Q: A phenylalanine stands out at this site, one of a pair on a short helix of the target, a DUF2505 domain-containing protein from Nocardioidaceae.

The target sequence is: MSRRIKHELTYDAPLAAVAAMLGDPAFREEVCERQHVLRQTVSVTPAGAGKEVVVDQVQAATGIPSFAKKFVGDEINIVQKEIWTDAERGDIYVTIPGKPGDMKGTVRLEESGGRTTETVSLEIKVGIPLVGGKIEGLIGDLLLKALQRENEVGRDYLSR

The starting design, an 80-residue minibinder, is: SFELFIEILEDLIKRVKEEGNDPLARLFEKLLRALENGGDDDEFEEIFDELKEEAKKSGSKDFADLEFVYAVAMLAHRLR

What is the evidence on each mutation?

A: Structures and outcomes alike are computed, not measured, with each effect inferred from how a model scores the predicted interface.

Q: What comes of p.Met74Val + p.Ala76Arg in the binder?

A: The pair is predicted to be tolerated, with no real gain, so the start remains the running best. Helix 4 receives a branched side chain and a positive charge, but neither design has a reliable placement on the target from which to read contacts.

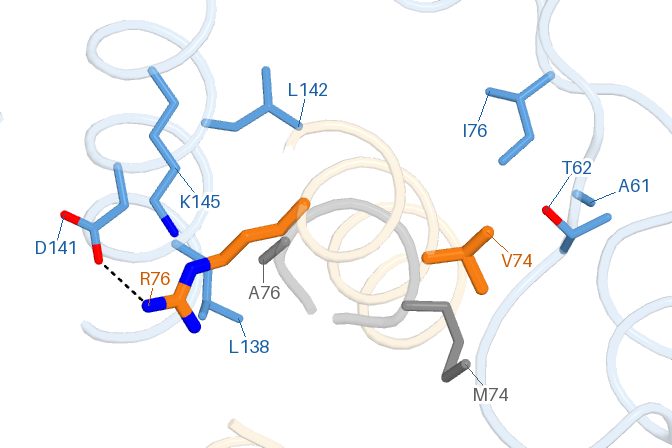
Binder p.Met74Val + p.Ala76Arg near target Ala61, Leu138 and Leu142, with old side chains gray, new ones orange and target residues blue. Only one of the repeated predictions is pictured each time, with dashes for its possible hydrogen bonds; some don't hold up in repeat predictions, and the text doesn't count them.

Q: How does p.Arg15Tyr + p.Phe68Trp compare?

A: Predicted affinity falls. Helix 1 trades a charge for a ring and helix 4 takes a larger aromatic, but the binding mode is still uncertain and offers no explanation.

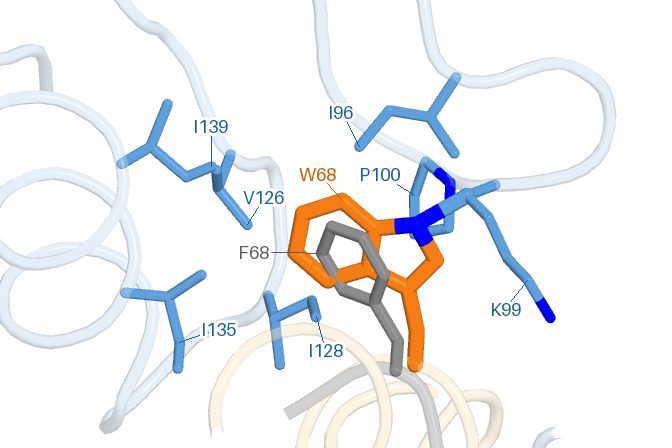
Binder p.Phe68Trp with target Lys99, Pro100, Ile128 and Ile135.

Q: And p.Leu12Met + p.Leu75Ile?

A: Predicted affinity is about unchanged, and neither mutation is kept. Both preserve hydrophobic character, in helices 1 and 4, and the binder still finds no definite position.

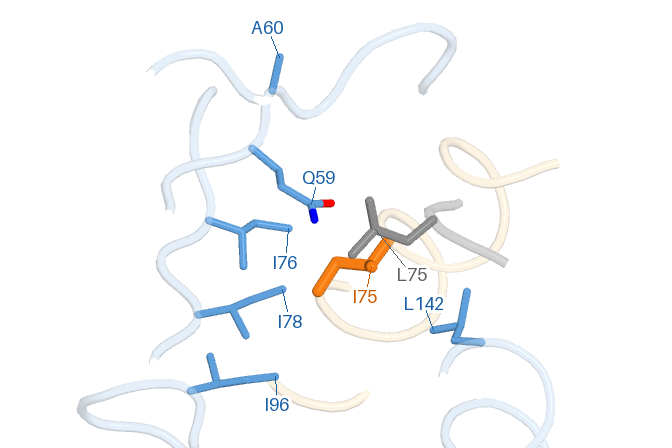
Binder p.Leu75Ile with target Ala60, Ile76 and Leu142.

Q: What about p.Leu4Asn + p.Leu12Val?

A: This candidate is inferior by the score. Both mutations take hydrophobic surface from helix 1, which might matter for folding or binding, but there are no trustworthy contacts to check.

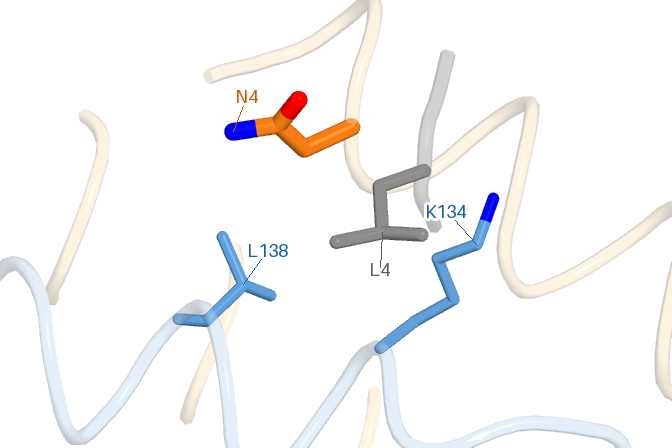
Binder p.Leu4Asn with target Lys134 and Leu138.

Q: What does p.Glu7Arg + p.Phe68Trp do?

A: It is expected to reduce affinity. Here the tryptophan accompanies a charge reversal in helix 1. Two setbacks cast suspicion on binder Trp68, though it has a partner in both and the placement remains unresolved.

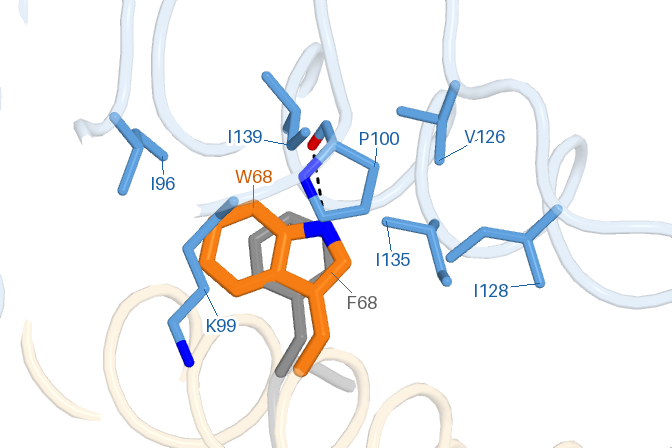
Binder p.Phe68Trp with target Ile96, Val126, Ile135 and Ile139.

Q: How does p.Tyr70Met + p.Arg78Gln fare?

A: It is roughly level with the start, which stays the running best. Helix 4 loses a ring and a charge, but with no settled interface this says little about their value in a complex.

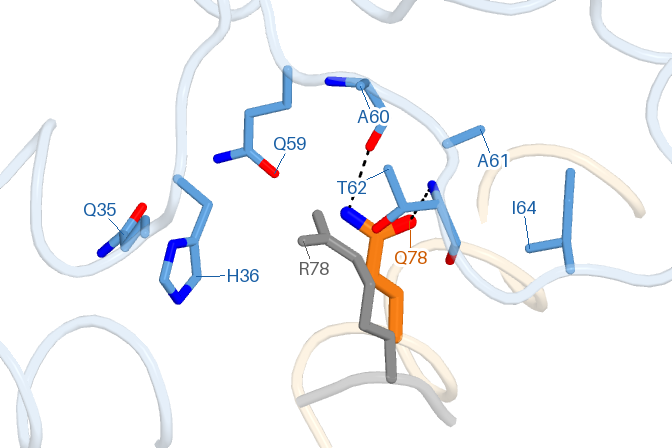
Binder p.Arg78Gln with target Gln59, Ala60 and Thr62.

Q: What happens with p.Leu31Phe + p.Ala71Leu?

A: Predicted affinity rises sharply, making this the running best. The binder now has a credible placement. Its Leu71, in helix 4, lightly brushes target Ala61, Ile64, Val72 and Lys99, while its Phe31, in helix 2, makes no consistent target contact. Leucine may reach a mostly nonpolar patch that alanine cannot, and phenylalanine may firm up the binder's core, but their shares cannot be separated.

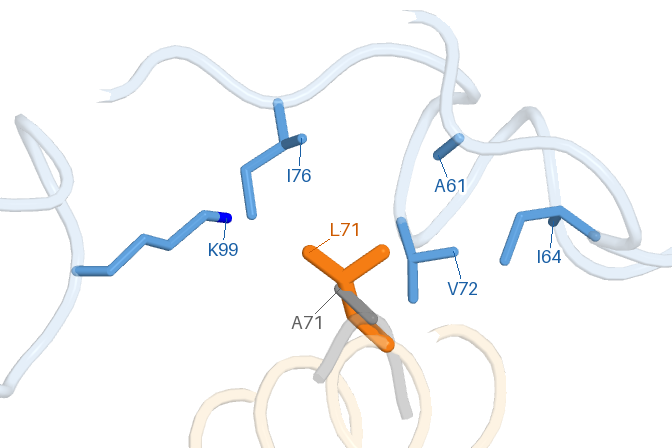
Binder p.Ala71Leu with target Ala61, Ile64, Val72 and Lys99.

Q: On that background, what of p.Glu18Arg + p.Phe48Trp?

A: The pair is predicted to be advantageous, and both mutations carry forward. In helix 3, binder Trp48 lies against target Phe67 and Phe71 as the phenylalanine does, perhaps covering those rings more fully. In helix 1, Arg18 grazes target Leu130, where the glutamate has no lasting contact. Either could help, and the gain comes even though binder Glu67 loses target Phe71 and binder Tyr70 loses target Val72.

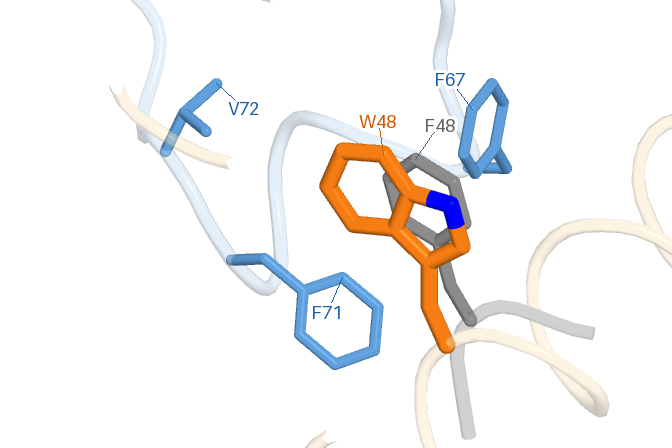
Binder p.Phe48Trp with target Phe67, Phe71 and Val72.

Q: And p.Arg15Leu + p.Leu79Asn?

A: Predicted affinity falls, so the running best stands. Binder Arg15 hydrogen-bonds to the backbone of target Pro129; leucine rests against Pro129 and Leu130, but its side chain cannot make that bond. At the end of helix 4, Asn79 still meets target Leu142 but exchanges leucine's packing against target Lys145 for a backbone hydrogen bond. Either the lost polar anchor or the smaller nonpolar surface could be responsible.

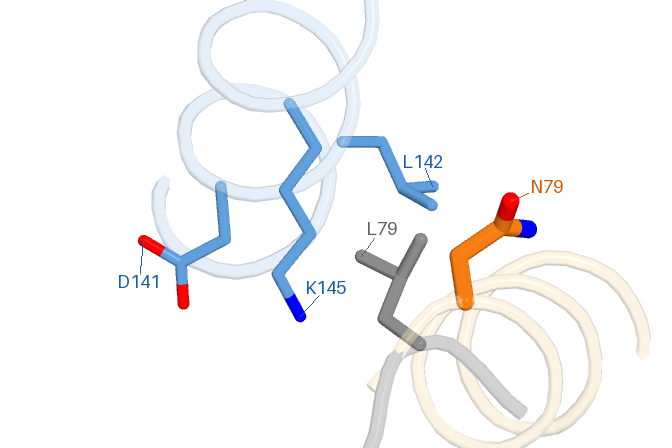
Binder p.Leu79Asn with target Asp141, Leu142 and Lys145.

Q: What does p.Phe5Leu do alone?

A: It is expected to enhance affinity and joins the running best. Neither side chain at this helix 1 position steadily touches the target, although binder Leu79 gains contact with target Asp141. The effect seems indirect, possibly through the way the binder's helices fit together.

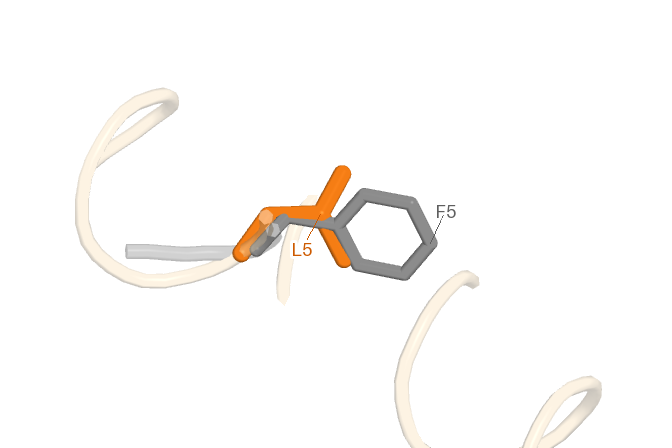
Binder p.Phe5Leu, with no target residue near enough to be drawn.

Q: How about p.Glu7Asp + p.Arg15Leu?

A: This candidate is far inferior by the score. Binder Asp7 forms a salt bridge with target Lys134, which the glutamate only skims, yet Leu15 gives up the bond to target Pro129 and the contact with target Leu130. Binder Phe68 and Leu71 also lose packing. That backbone bond disappears in both leucine candidates, suggesting that arginine suits this loop, though neither isolates it.

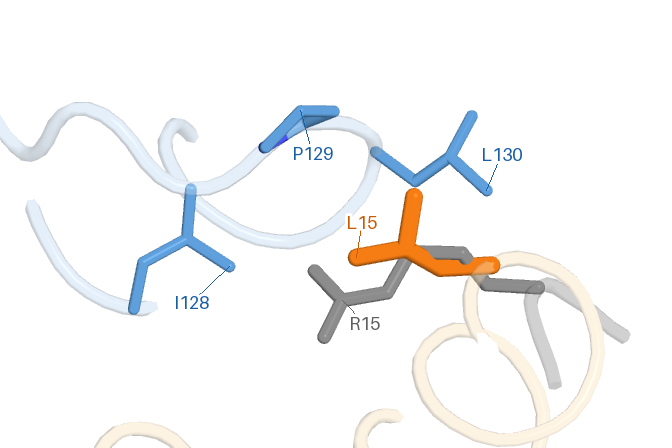
Binder p.Arg15Leu with target Ile128, Pro129 and Leu130.

Q: What is the outcome for p.Asp65Tyr + p.Tyr70Met?

A: These helix 4 mutations together are predicted to be severely damaging. Binder residue 65 meets target Ile128 either way. Binder Tyr70 spans target Pro65, Phe67 and Ala68, whereas methionine touches target Phe67 and Val72, and the bond from binder Arg15 is lost too. A flexible chain may be a poor substitute for a broad ring, but added bulk at 65 could also contribute.

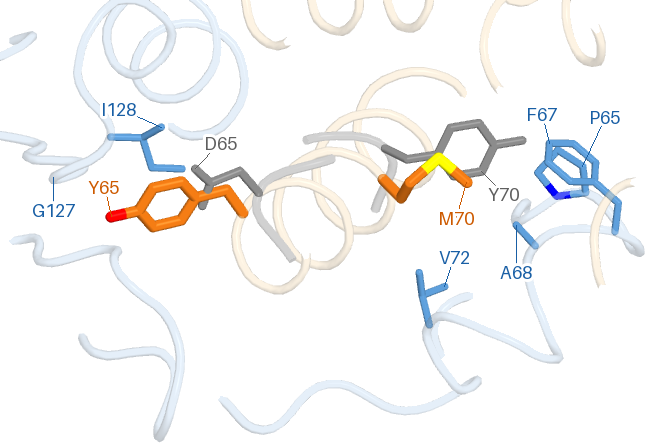
Binder p.Asp65Tyr + p.Tyr70Met with target Pro65, Phe67, Ala68 and Ile128.

Q: And for p.Trp48Arg + p.Asp65Tyr?

A: Predicted affinity falls steeply. Binder Arg48 keeps contact with target Phe71 and bonds to the backbone of target Lys70, but lets go of target Phe67. Binder Tyr65 retains target Ile128, while helix 1 loses contacts with target Pro129, Leu130 and Val131. The disturbance appears to spread across the interface.

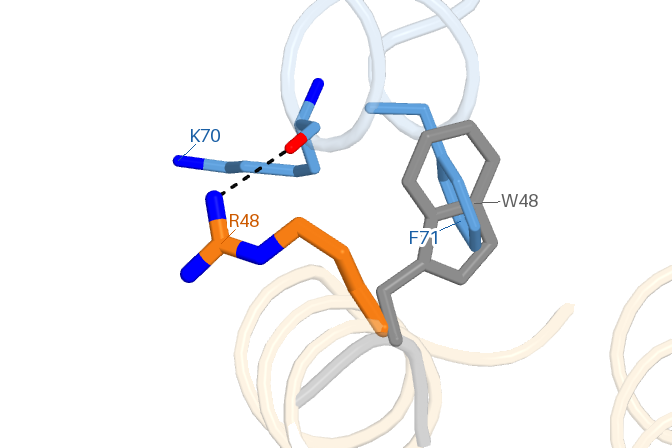
Binder p.Trp48Arg with target Lys70 and Phe71, the old binder overlaid on the new pose.

Q: Where does p.Glu45Ile + p.Tyr70Met land?

A: Far below the running best by the score. In helix 3, Ile45 still touches target Lys70 but cannot form glutamate's salt bridge. Binder Met70 only just reaches target Val72, in place of tyrosine's broad contact, and binder Trp48 loses target Phe67. Both mutations face the target's phenylalanine-bearing helix, and either may loosen the fit there.

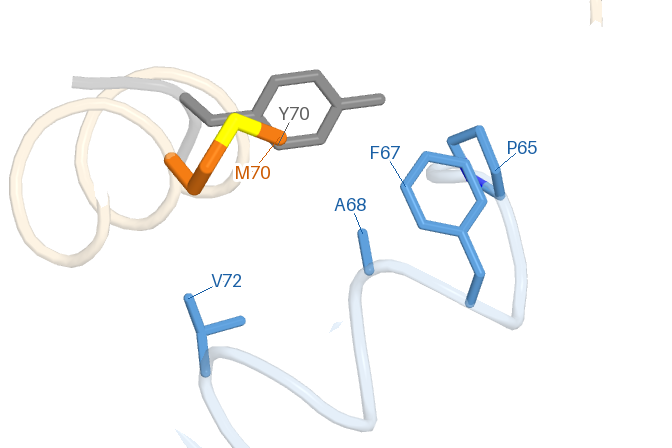
Binder p.Tyr70Met with target Pro65, Phe67, Ala68 and Val72.

Q: What about p.Trp48Arg by itself?

A: It is expected to reduce affinity greatly. Arginine again bonds to the backbone of target Lys70 and lies along Lys70 and Phe71, but it leaves target Phe67, and binder Glu45 loses its salt bridge. This mutation therefore needs no partner to do harm. A cation probably fits badly beside a lysine, and a new hydrogen bond seems not to repay the lost aromatic packing.

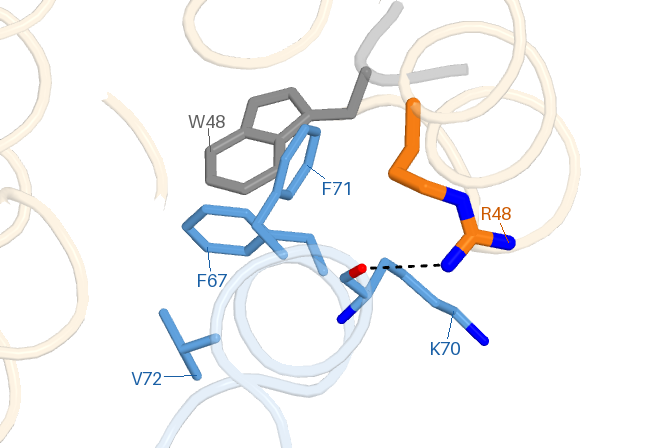
Binder p.Trp48Arg with target Phe67, Lys70 and Phe71.

Q: And p.Glu45Ile by itself?

A: It is predicted to be highly damaging. Isoleucine contacts target Phe67 instead of pairing with target Lys70. Meanwhile binder Lys52 and Phe63 lose target Phe71, and binder Tyr70 loses target Phe67. The salt bridge may hold the surrounding packing in register. Since this mutation suffices for a large drop, its pairing with p.Tyr70Met says little about the methionine.

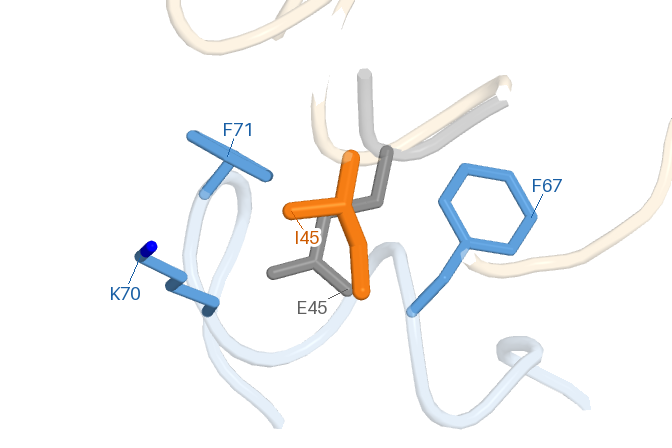
Binder p.Glu45Ile with target Phe67, Lys70 and Phe71.

Q: Which design is best overall?

A: The one carrying p.Phe5Leu + p.Glu18Arg + p.Leu31Phe + p.Phe48Trp + p.Ala71Leu. It is far superior to the start by the score, and its interface is confidently predicted.

Its sequence is: SFELLIEILEDLIKRVKREGNDPLARLFEKFLRALENGGDDDEFEEIWDELKEEAKKSGSKDFADLEFVYLVAMLAHRLR

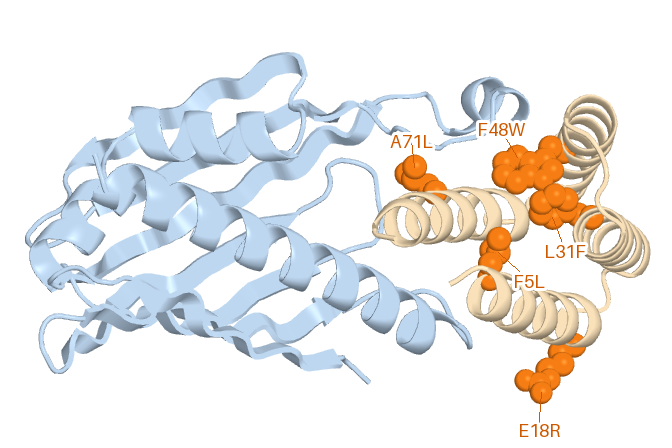
The whole final complex, with the target pale blue, the binder pale orange and side chains that differ from the start as orange spheres.

Q: So what does this target want from a binder?

A: The predictions favor a broad nonpolar face with polar partners at its edges. The firmest evidence is in helix 3: a large aromatic at binder position 48 against target Phe67 and Phe71, and an acidic residue at 45 paired with target Lys70.

Helix 4 supplies much of the remaining modelled packing. Binder Tyr70 covers target Pro65, Phe67 and Ala68, binder Leu71 meets target Ile64, and binder Phe68 sits among target Pro100, Ile128 and Ile135. Binder Val72, Leu75 and Leu79 follow the target helix bearing Leu138 and Leu142. In helix 1, Arg15 donates a hydrogen bond to the target's Pro129 backbone. These preferences rest on contacts or paired mutations, so they are less certain.

Away from the interface, the predictions favor leucine over phenylalanine at binder position 5. They argue against arginine at 48, isoleucine at 45 and, more tentatively, leucine at 15, even when the replacement makes a new contact of its own.